Biochemist: The target is an SH2 domain-containing protein from Poeciliinae: METEGAAVRSIYYGRIGSKVTEKLLEMFGRDGSFLLRDSETVPGAYCLCVRKAPFVHTYRLERDGGGWYLQDLRGRLLRFGTVESLINHYRSHPTCHQGVAPLSIPLDRAMVPSNWIQGLVYMEMNGGSSQSGQ

The starting nanobody, numbered sequentially along its chain, is: QVQLVETGGGLVQAGGSLRLSCAASGNTFNIRYMGWYRQAPGKQRELVAAISSSGFPHYADSVQGRFTISRDNAKNAVYLQMNSLTPEDTAVYFCNAISPEGDDSPELLHYWGQGTQVTVSS

Folding the sequences together gives this model.
């Protein structure tokens, strides 16, 4: 992600996990809000996470010799030279490939207090408690 | 391997209230969403309300302001308070639990209860 432009880096949250991601998109986002995080299961892969009420949808983002792509989409696999161009494609073609929830609003890290993120990640690591959200 | 048991359905007069309850058992650890769908005769099953493990609710437009969903994570239970009921709310109400197939997967695994009848008479 360091080689990506500011638009990608501003929505990249690192190794926060799926439960924290859902909380972030619920609390600070709205329908169509999206972000990037590390994959917890595939080293070197990422996840594009999108709120489409009532759910958060997760798409694994990988790279091979042909470029960046979203895994698990039906139909032809599209590859892109950058993550930014991939995101721009799926934002510009919301009816293209019916398997991707609409990417409408990037959830910028500046909109989220960093101490709040750190606190949620800490609570998830210490037991995976889903009841921590008083 | 998630089992869902609904209670609270029945017959009620228009303008009345009902409260639906649903408890989940089995492999409940990774349930991220719980909710209620309904199906009226001759119609497709439709979302009524859903609530995340964080307690964030979502409602269908037709029930917004009248229905309240809540969740007790310690009991793995979800509740639907239904107020100002009309005959159009008559349906079988299904409890629903949803977990992701995997952390990185777009696939959502849906578990369903057997349904409870709600009948609103005029």
């Amino acid at each position: 992600m360091e080689t990506e432009g500011a638009a990608v880096r501003s929505i990249y949250y690192g190794r926060i996990g799926s439960k924290v991601t859902e909380k972030l998109l619920e609390m600070f986002g709205r329908d169509g809000s999206f972000l990037l995080r590390d994959s917890e299961t595939v080293p070197g892969a990422y996840c594009l996470c999108v709120r489409k009420a009532p759910f958060v949808h997760t798409y694994r983002l990988e790279r091979d010799g042909g470029g960046w792509y979203l895994q698990d989409l039906r139909g032809r696999l599209l590859r892109f030279g950058t993550v930014e161009s991939l995101i721009n494609h799926y934002r510009s073609h919301p009816t293209c490939h019916q398997g991707v929830a609409p990417l409408s609003i990037p959830l910028d890290r500046a909109m989220v207090p960093s101490n709040w993120i750190q606190g949620l990640v800490y609570m998830e690591m210490n037991g995976g408690s889903s009841q921590s959200g008083q | 391997q998630v089992q869902l048991v609904e209670t609270g359905g029945g017959l009620v007069q228009a303008g009345g209230s009902l409260r639906l309850s649903c408890a989940a058992s089995g492999n409940t650890f990774n349930i991220r969403y719980m909710g209620w769908y309904r199906q009226a005769p001759g119609k497709q099953r439709e979302l009524v309300a859903a609530i995340s493990s964080s307690g964030f609710p979502h409602y269908a437009d037709s029930v917004q302001g009248r229905f309240t969903i809540s969740r007790d994570n310690a009991k793995n239970a979800v509740y639907l308070q239904m107020n100002s009921l009309t005959p159009e709310d008559t349906a079988v109400y299904f409890c629903n639990a949803i977990s992701p197939e995997g952390d990185d997967s777009p696939e959502l695994l849906h578990y369903w209860g057997q349904g409870t009848q709600v009948t609103v008479s005029s």

Structural biologist: All the structures and binding outcomes here are computed predictions, not assay measurements.

Biochemist: With tyrosine in place of Phe29, in CDR1, does the binder attach better?

Structural biologist: No, it is predicted to attach about as before, so the parent sequence, our best so far, stands. Neither ring touches the target consistently. The binder's Asp103 loses contacts with target Arg37 and Glu40, at no evident cost.

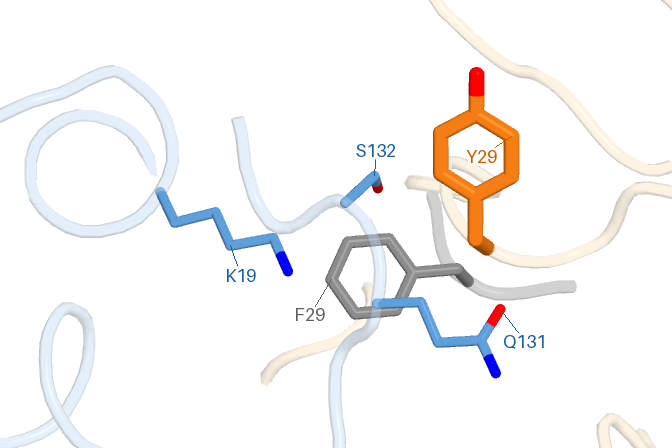
Tyrosine (orange) in place of Phe29 (gray), with target Lys19, Gln131 and Ser132 (blue). These views use one predicted model apiece and draw its polar contacts as dashes; some don't hold up in repeat predictions, and the text doesn't count them.

Biochemist: Does leucine in place of Ile98, in CDR3, give the target a stronger partner?

Structural biologist: No, a weaker one is predicted, and Ile98 stays. Both side chains rest against target Phe55, so the contacts don't explain it. Isoleucine branches closer to the backbone, which may suit this spot.

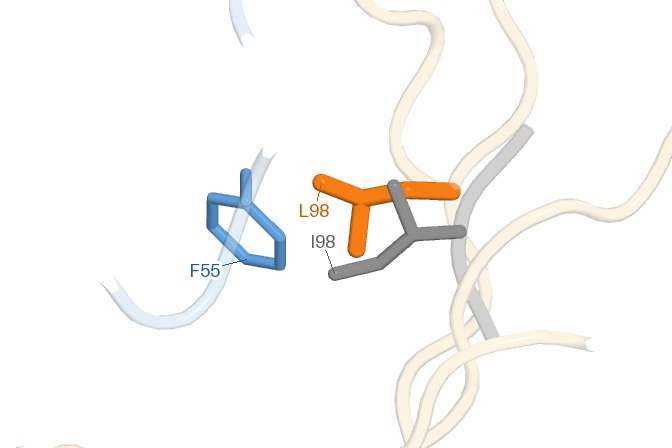
Leucine in place of Ile98, with target Phe55.

Biochemist: Is it harmful or helpful to put leucine in place of Phe29 and glycine in place of Tyr33 in CDR1, with serine in place of Phe56 in CDR2?

Structural biologist: Very harmful, the prediction suggests, and none is kept. In the parent sequence, Tyr33 lies against target Phe55 and hydrogen-bonds to the backbone of target Val56, while Phe56 leans on target Glu26. Removing those rings plausibly strips away support, but the variant cannot be placed reliably and no edit is isolated.

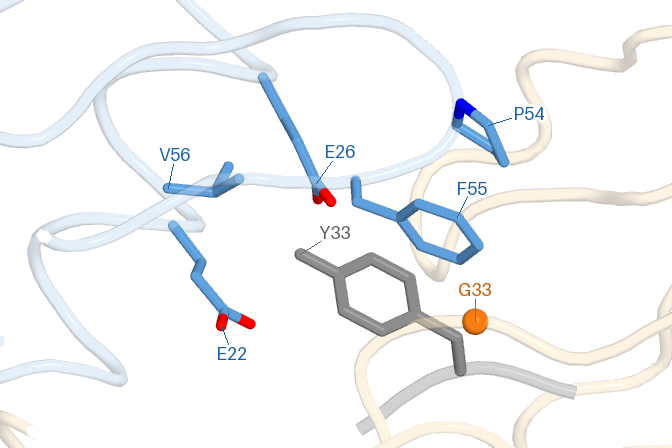
Glycine in place of Tyr33, with target Pro54, Phe55 and Val56.

Biochemist: Is serine in place of Asp104, in CDR3, a gain, a loss or neutral for binding?

Structural biologist: A predicted loss, so Asp104 remains. Aspartate forms a salt bridge with target Arg37, hydrogen-bonds to Ser39 and Thr41, and nestles against Cys47. Serine only grazes target Thr58, Arg60 and Asp72, and binder Asp103 loses its backbone hydrogen bond to Arg37. A short, neutral side chain probably cannot stand in for a carboxylate here.

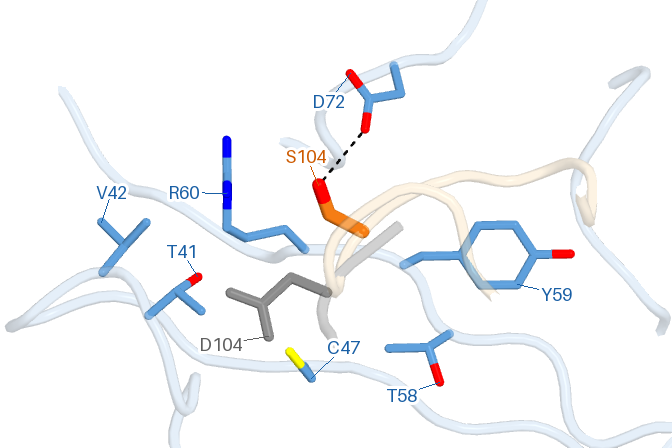
Serine in place of Asp104, with target Thr41, Cys47, Thr58, Arg60 and Asp72.

Biochemist: Does the binder attach better with leucine in place of Ser54 in CDR2, plus glutamate in place of Asp103 and threonine in place of Leu108 in CDR3?

Structural biologist: No, it is expected to attach far less well, and the parent sequence stands. Originally, Ser54 meets target Lys23, Leu108 meets target Phe55, and Asp103 hydrogen-bonds to target Ser18 and Arg37. The variant's placement is too uncertain to say what replaces those contacts.

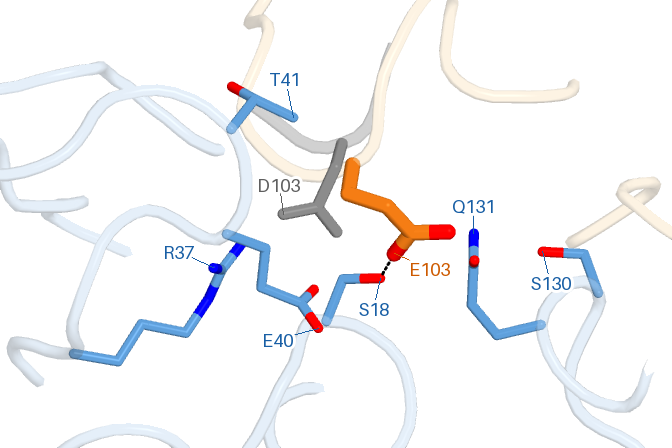
Glutamate in place of Asp103, with target Ser18, Arg37, Glu40 and Thr41.

Biochemist: Take leucine in place of Ser54 and threonine in place of Leu108 again, now with aspartate in place of Gly102 in CDR3. Is that a stronger partner?

Structural biologist: No, a weaker one as modelled, so it is set aside. Asp102 forms a salt bridge with target Arg60, where glycine has no lasting contact. However, Thr108 lets go of target Phe55, and position 54 shifts from target Lys23 to Glu22. The binder also loses Arg32's salt bridge to Glu22 and Ser52's hydrogen bond to target Glu26. Those losses may outweigh the new charge pair.

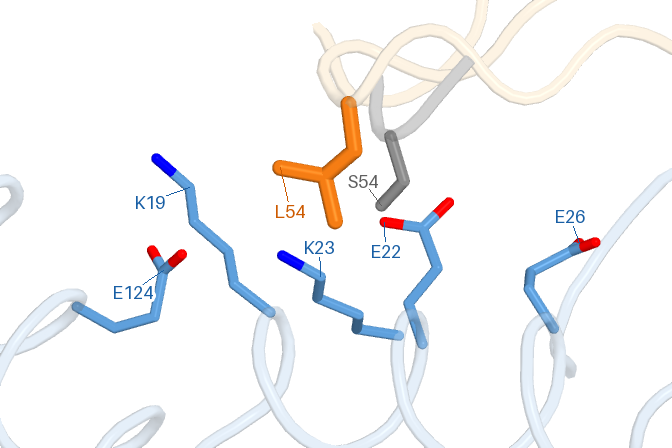
Leucine in place of Ser54, with target Lys19, Glu22, Lys23 and Glu26.

Biochemist: Is asparagine in place of Tyr33 harmful or helpful?

Structural biologist: Very harmful, by the prediction, so Tyr33 stays. Asparagine hydrogen-bonds to the backbone of target Pro54, but gives up the packing against Phe55 and the bond to Val56. This lone edit suggests that the site needs tyrosine's reach and aromatic surface.

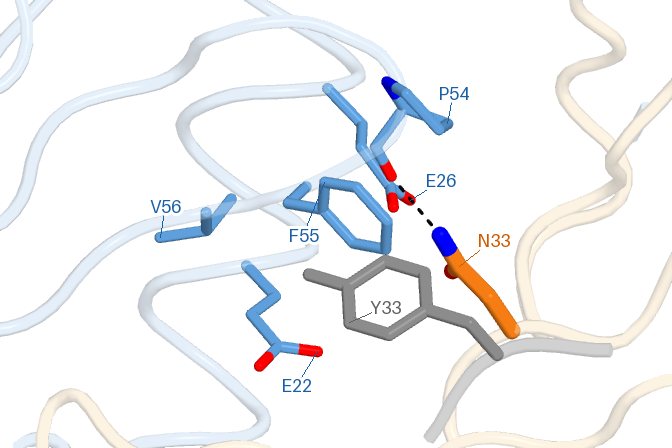
Asparagine in place of Tyr33, with target Pro54, Phe55 and Val56.

Biochemist: How would you label arginine in place of Ser54, tyrosine in place of Phe56 and, in CDR3, histidine in place of Pro106: gain, loss or neutral?

Structural biologist: A large computed loss, and nothing carries forward. In the parent sequence, Pro106 sits against target Tyr59 and Asp72, while the other two positions meet the target helix at Lys23 and Glu26. Every replacement is bulkier, so crowding is possible, but there is no trustworthy arrangement to inspect.

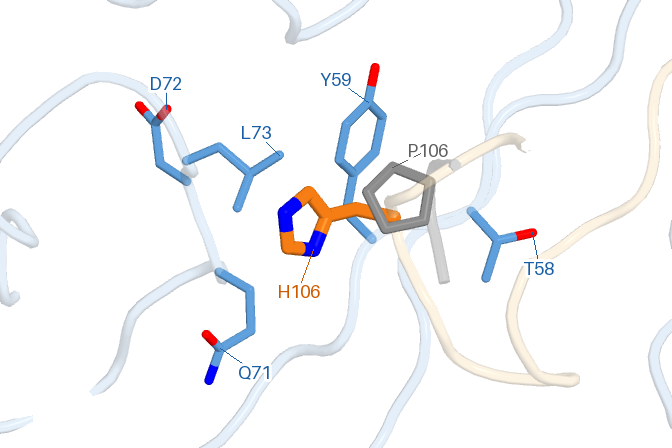
Histidine in place of Pro106, with target Thr58, Tyr59 and Asp72.

Biochemist: Does the binder attach better with leucine in place of Ala50 and alanine in place of Ser52 in CDR2, plus tyrosine in place of Leu108?

Structural biologist: No, modelled attachment is about as before, leaving the parent sequence unchanged. Leu50 keeps contact with target Pro54 and adds Phe55, while Tyr108 keeps Phe55 and hydrogen-bonds to the target's Val56 backbone. Against that, Ala52 cannot hydrogen-bond to target Glu26, and binder Leu47 and Asp103 slip off target Pro54 and Glu40, respectively. The changes may cancel.

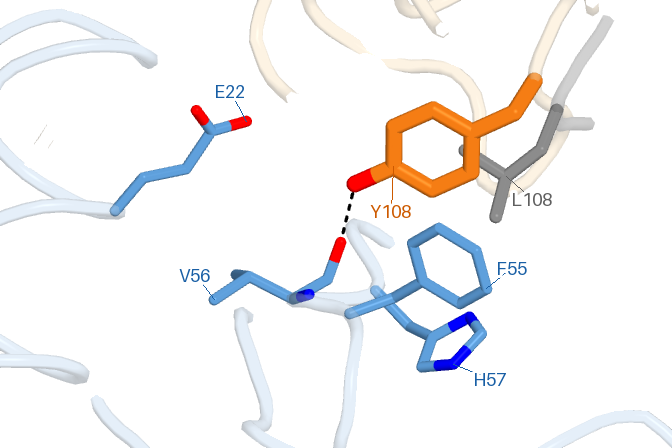
Tyrosine in place of Leu108, with target Phe55, Val56 and His57.

Biochemist: Do tyrosine in place of Phe29, phenylalanine in place of Tyr33 and serine in place of Asp103 make a stronger partner?

Structural biologist: No, a far weaker one is predicted, with no dependable binding position, so all are dropped. Phenylalanine lacks the hydroxyl that presumably links Tyr33 to target Val56, and serine alters a residue touching target Ser18, Arg37 and Glu40. The missing hydroxyl is a suspect, though this variant cannot prove it.

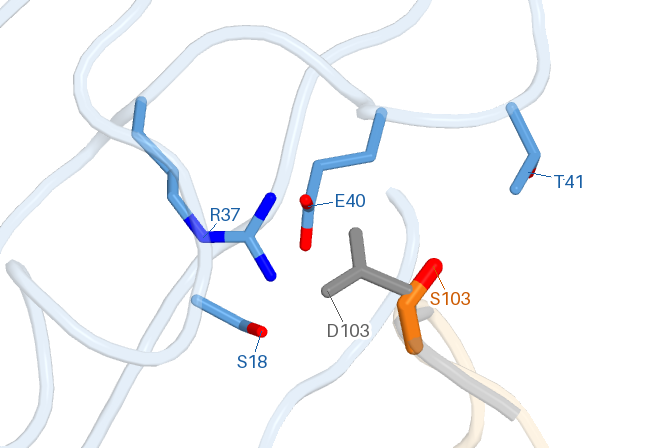
Serine in place of Asp103, with target Ser18, Arg37, Glu40 and Thr41.

Biochemist: Is it harmful or helpful to combine arginine in place of Ser53, in CDR2, with aspartate in place of Gly102 and serine in place of Asp103?

Structural biologist: Helpful, the prediction suggests, and all three enter the parent sequence. Ser53 and Gly102 have no stable contacts, whereas Arg53 forms a salt bridge with target Glu22, hydrogen-bonds to Ser18 and lies along Lys19, and Asp102 pairs with target Arg60. Ser103 only brushes the target, but removes a negative charge near target Glu40. Better charge matching is a likely reason, with the credit undivided. Asp102 and Ser103 also appear in weaker variants, so a poor combination need not condemn each member.

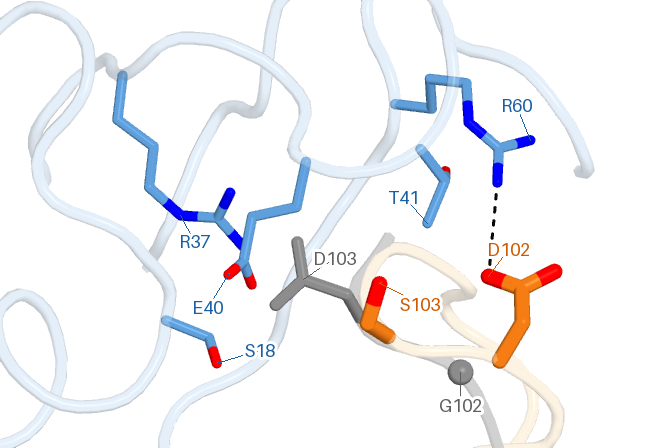
Serine in place of Asp103 and aspartate in place of Gly102, with target Ser18, Arg37, Glu40 and Arg60.

Biochemist: Is valine in place of Asp104 a gain, a loss or neutral?

Structural biologist: A large predicted loss, so Asp104 is retained. Valine forfeits the salt bridge to target Arg37 and the hydrogen bonds to the Ser39 to Thr41 loop, merely skimming target Arg60. Binder Asp102 loses its salt bridge too. As with serine, the missing carboxylate seems to matter, and valine's side chain cannot even hydrogen-bond.

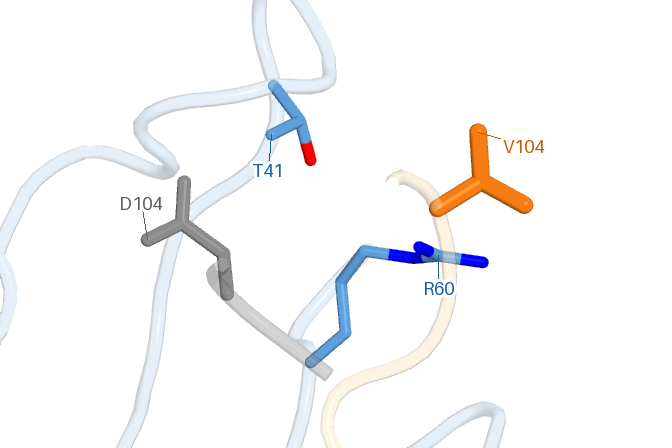
Valine in place of Asp104, with the old binder laid onto the new pose and target Thr41 and Arg60 drawn.

Biochemist: Does the binder attach better with glycine in place of Ala50 and, in CDR3, aspartate in place of Ser105 and tyrosine in place of Pro106?

Structural biologist: No, computed attachment is far poorer, and the parent sequence stands. Glycine removes the methyl group that meets target Pro54, aspartate adds negative charge where serine lightly touches target Asp72, and tyrosine replaces a rigid ring seated on target Tyr59 and Asp72. Any could hurt, but without a credible complex these remain guesses.

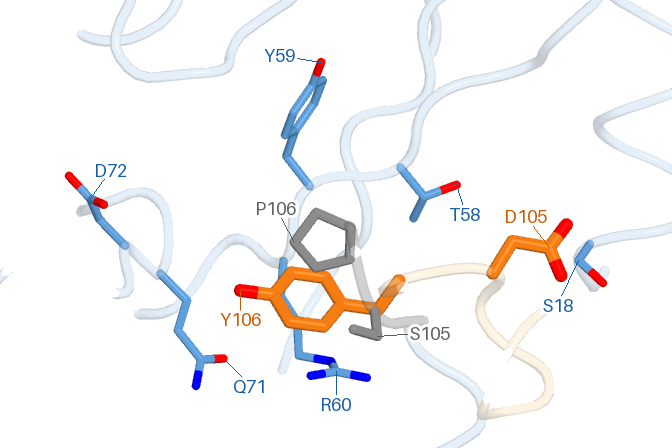
Tyrosine in place of Pro106 and aspartate in place of Ser105, with target Thr58, Tyr59, Arg60 and Asp72.

Biochemist: Does lysine in place of Pro100, in CDR3, give the target a stronger partner?

Structural biologist: Yes, a stronger one is predicted, and Lys100 joins the parent sequence. Proline makes no persistent contact, while lysine hydrogen-bonds to target Thr58. Binder Asp104 and Leu108 also gain packing against target Thr41 and Phe55, respectively. The benefit could come from the new bond or from freeing the backbone of proline's constraint.

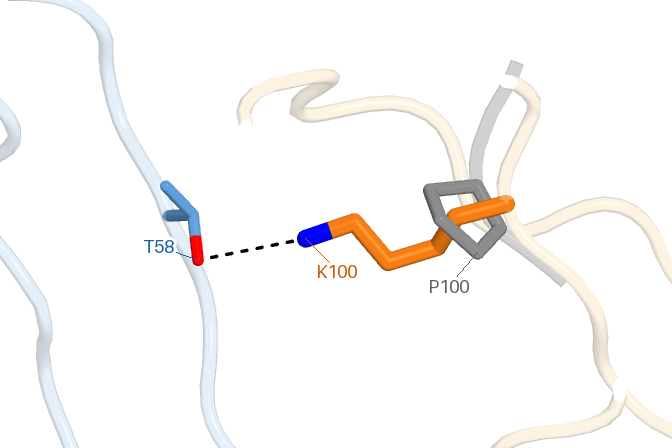
Lysine in place of Pro100, with target Thr58.

Biochemist: Within CDR3, are valine in place of Ile98, proline in place of Glu101 and methionine in place of Leu108 harmful or helpful?

Structural biologist: Helpful together, as modelled, and all are kept. Val98 stays against target Phe55 and, unlike leucine, shares isoleucine's early branching. Flexible Met108 keeps Phe55 and also reaches target His57. Position 101 has no regular contact either way, though proline might stiffen the loop. No edit can be credited alone. Binder Asp102 and Asp104 lose packing against target Thr41, and Lys100 loses its hydrogen bond, which therefore looks dispensable.

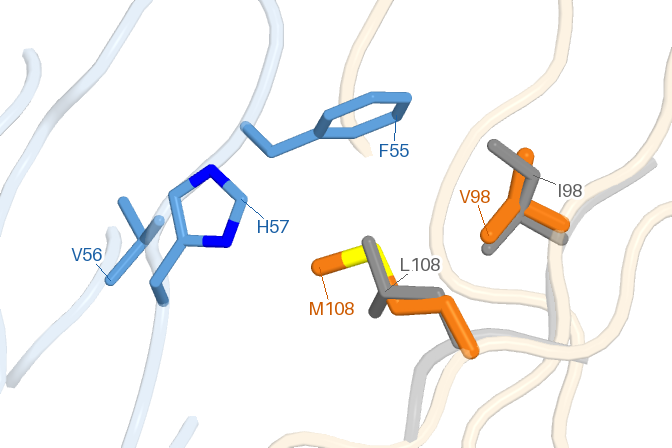
Methionine in place of Leu108 and valine in place of Ile98, with target Phe55, Val56 and His57.

Biochemist: Which design is best overall?

Structural biologist: That last variant, carrying Arg53, Val98, Lys100, Pro101, Asp102, Ser103 and Met108. It is predicted to bind far better than the starting nanobody, with a confidently modelled interface: QVQLVETGGGLVQAGGSLRLSCAASGNTFNIRYMGWYRQAPGKQRELVAAISRSGFPHYADSVQGRFTISRDNAKNAVYLQMNSLTPEDTAVYFCNAVSKPDSDSPEMLHYWGQGTQVTVSS

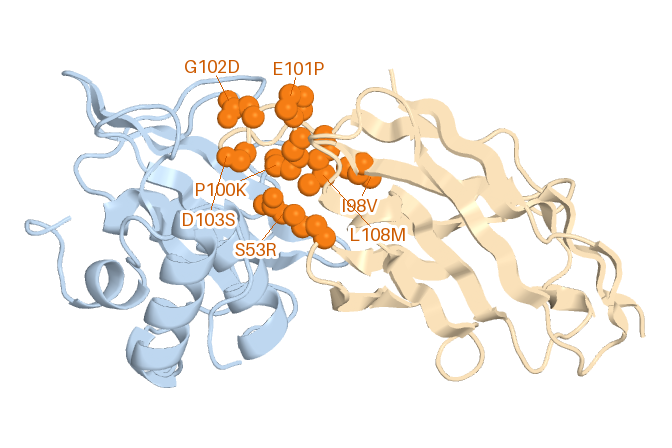
The final complex, with the target pale blue, the binder pale orange and side chains that differ from the start as orange spheres.

Biochemist: What does this target want from a binder?

Structural biologist: Most clearly, the predictions favor aspartate at binder position 104, for target Arg37 and the adjoining polar loop, and tyrosine at 33, for target Phe55 and the Val56 backbone. Around Phe55 they also favor isoleucine or valine at binder position 98 and a sizeable hydrophobic side chain at 108. Lysine is preferred to proline at 100.

With evidence only from combined edits, they favor matching charges: Arg53 joining Arg32 opposite target Glu22, Asp102 opposite target Arg60, and neutral Ser103 beside target Glu40. They argue against losing the carboxylate at 104, shrinking Tyr33 or putting leucine at 98, and, more tentatively, against replacing the binder's Ser54, Phe56 or Pro106.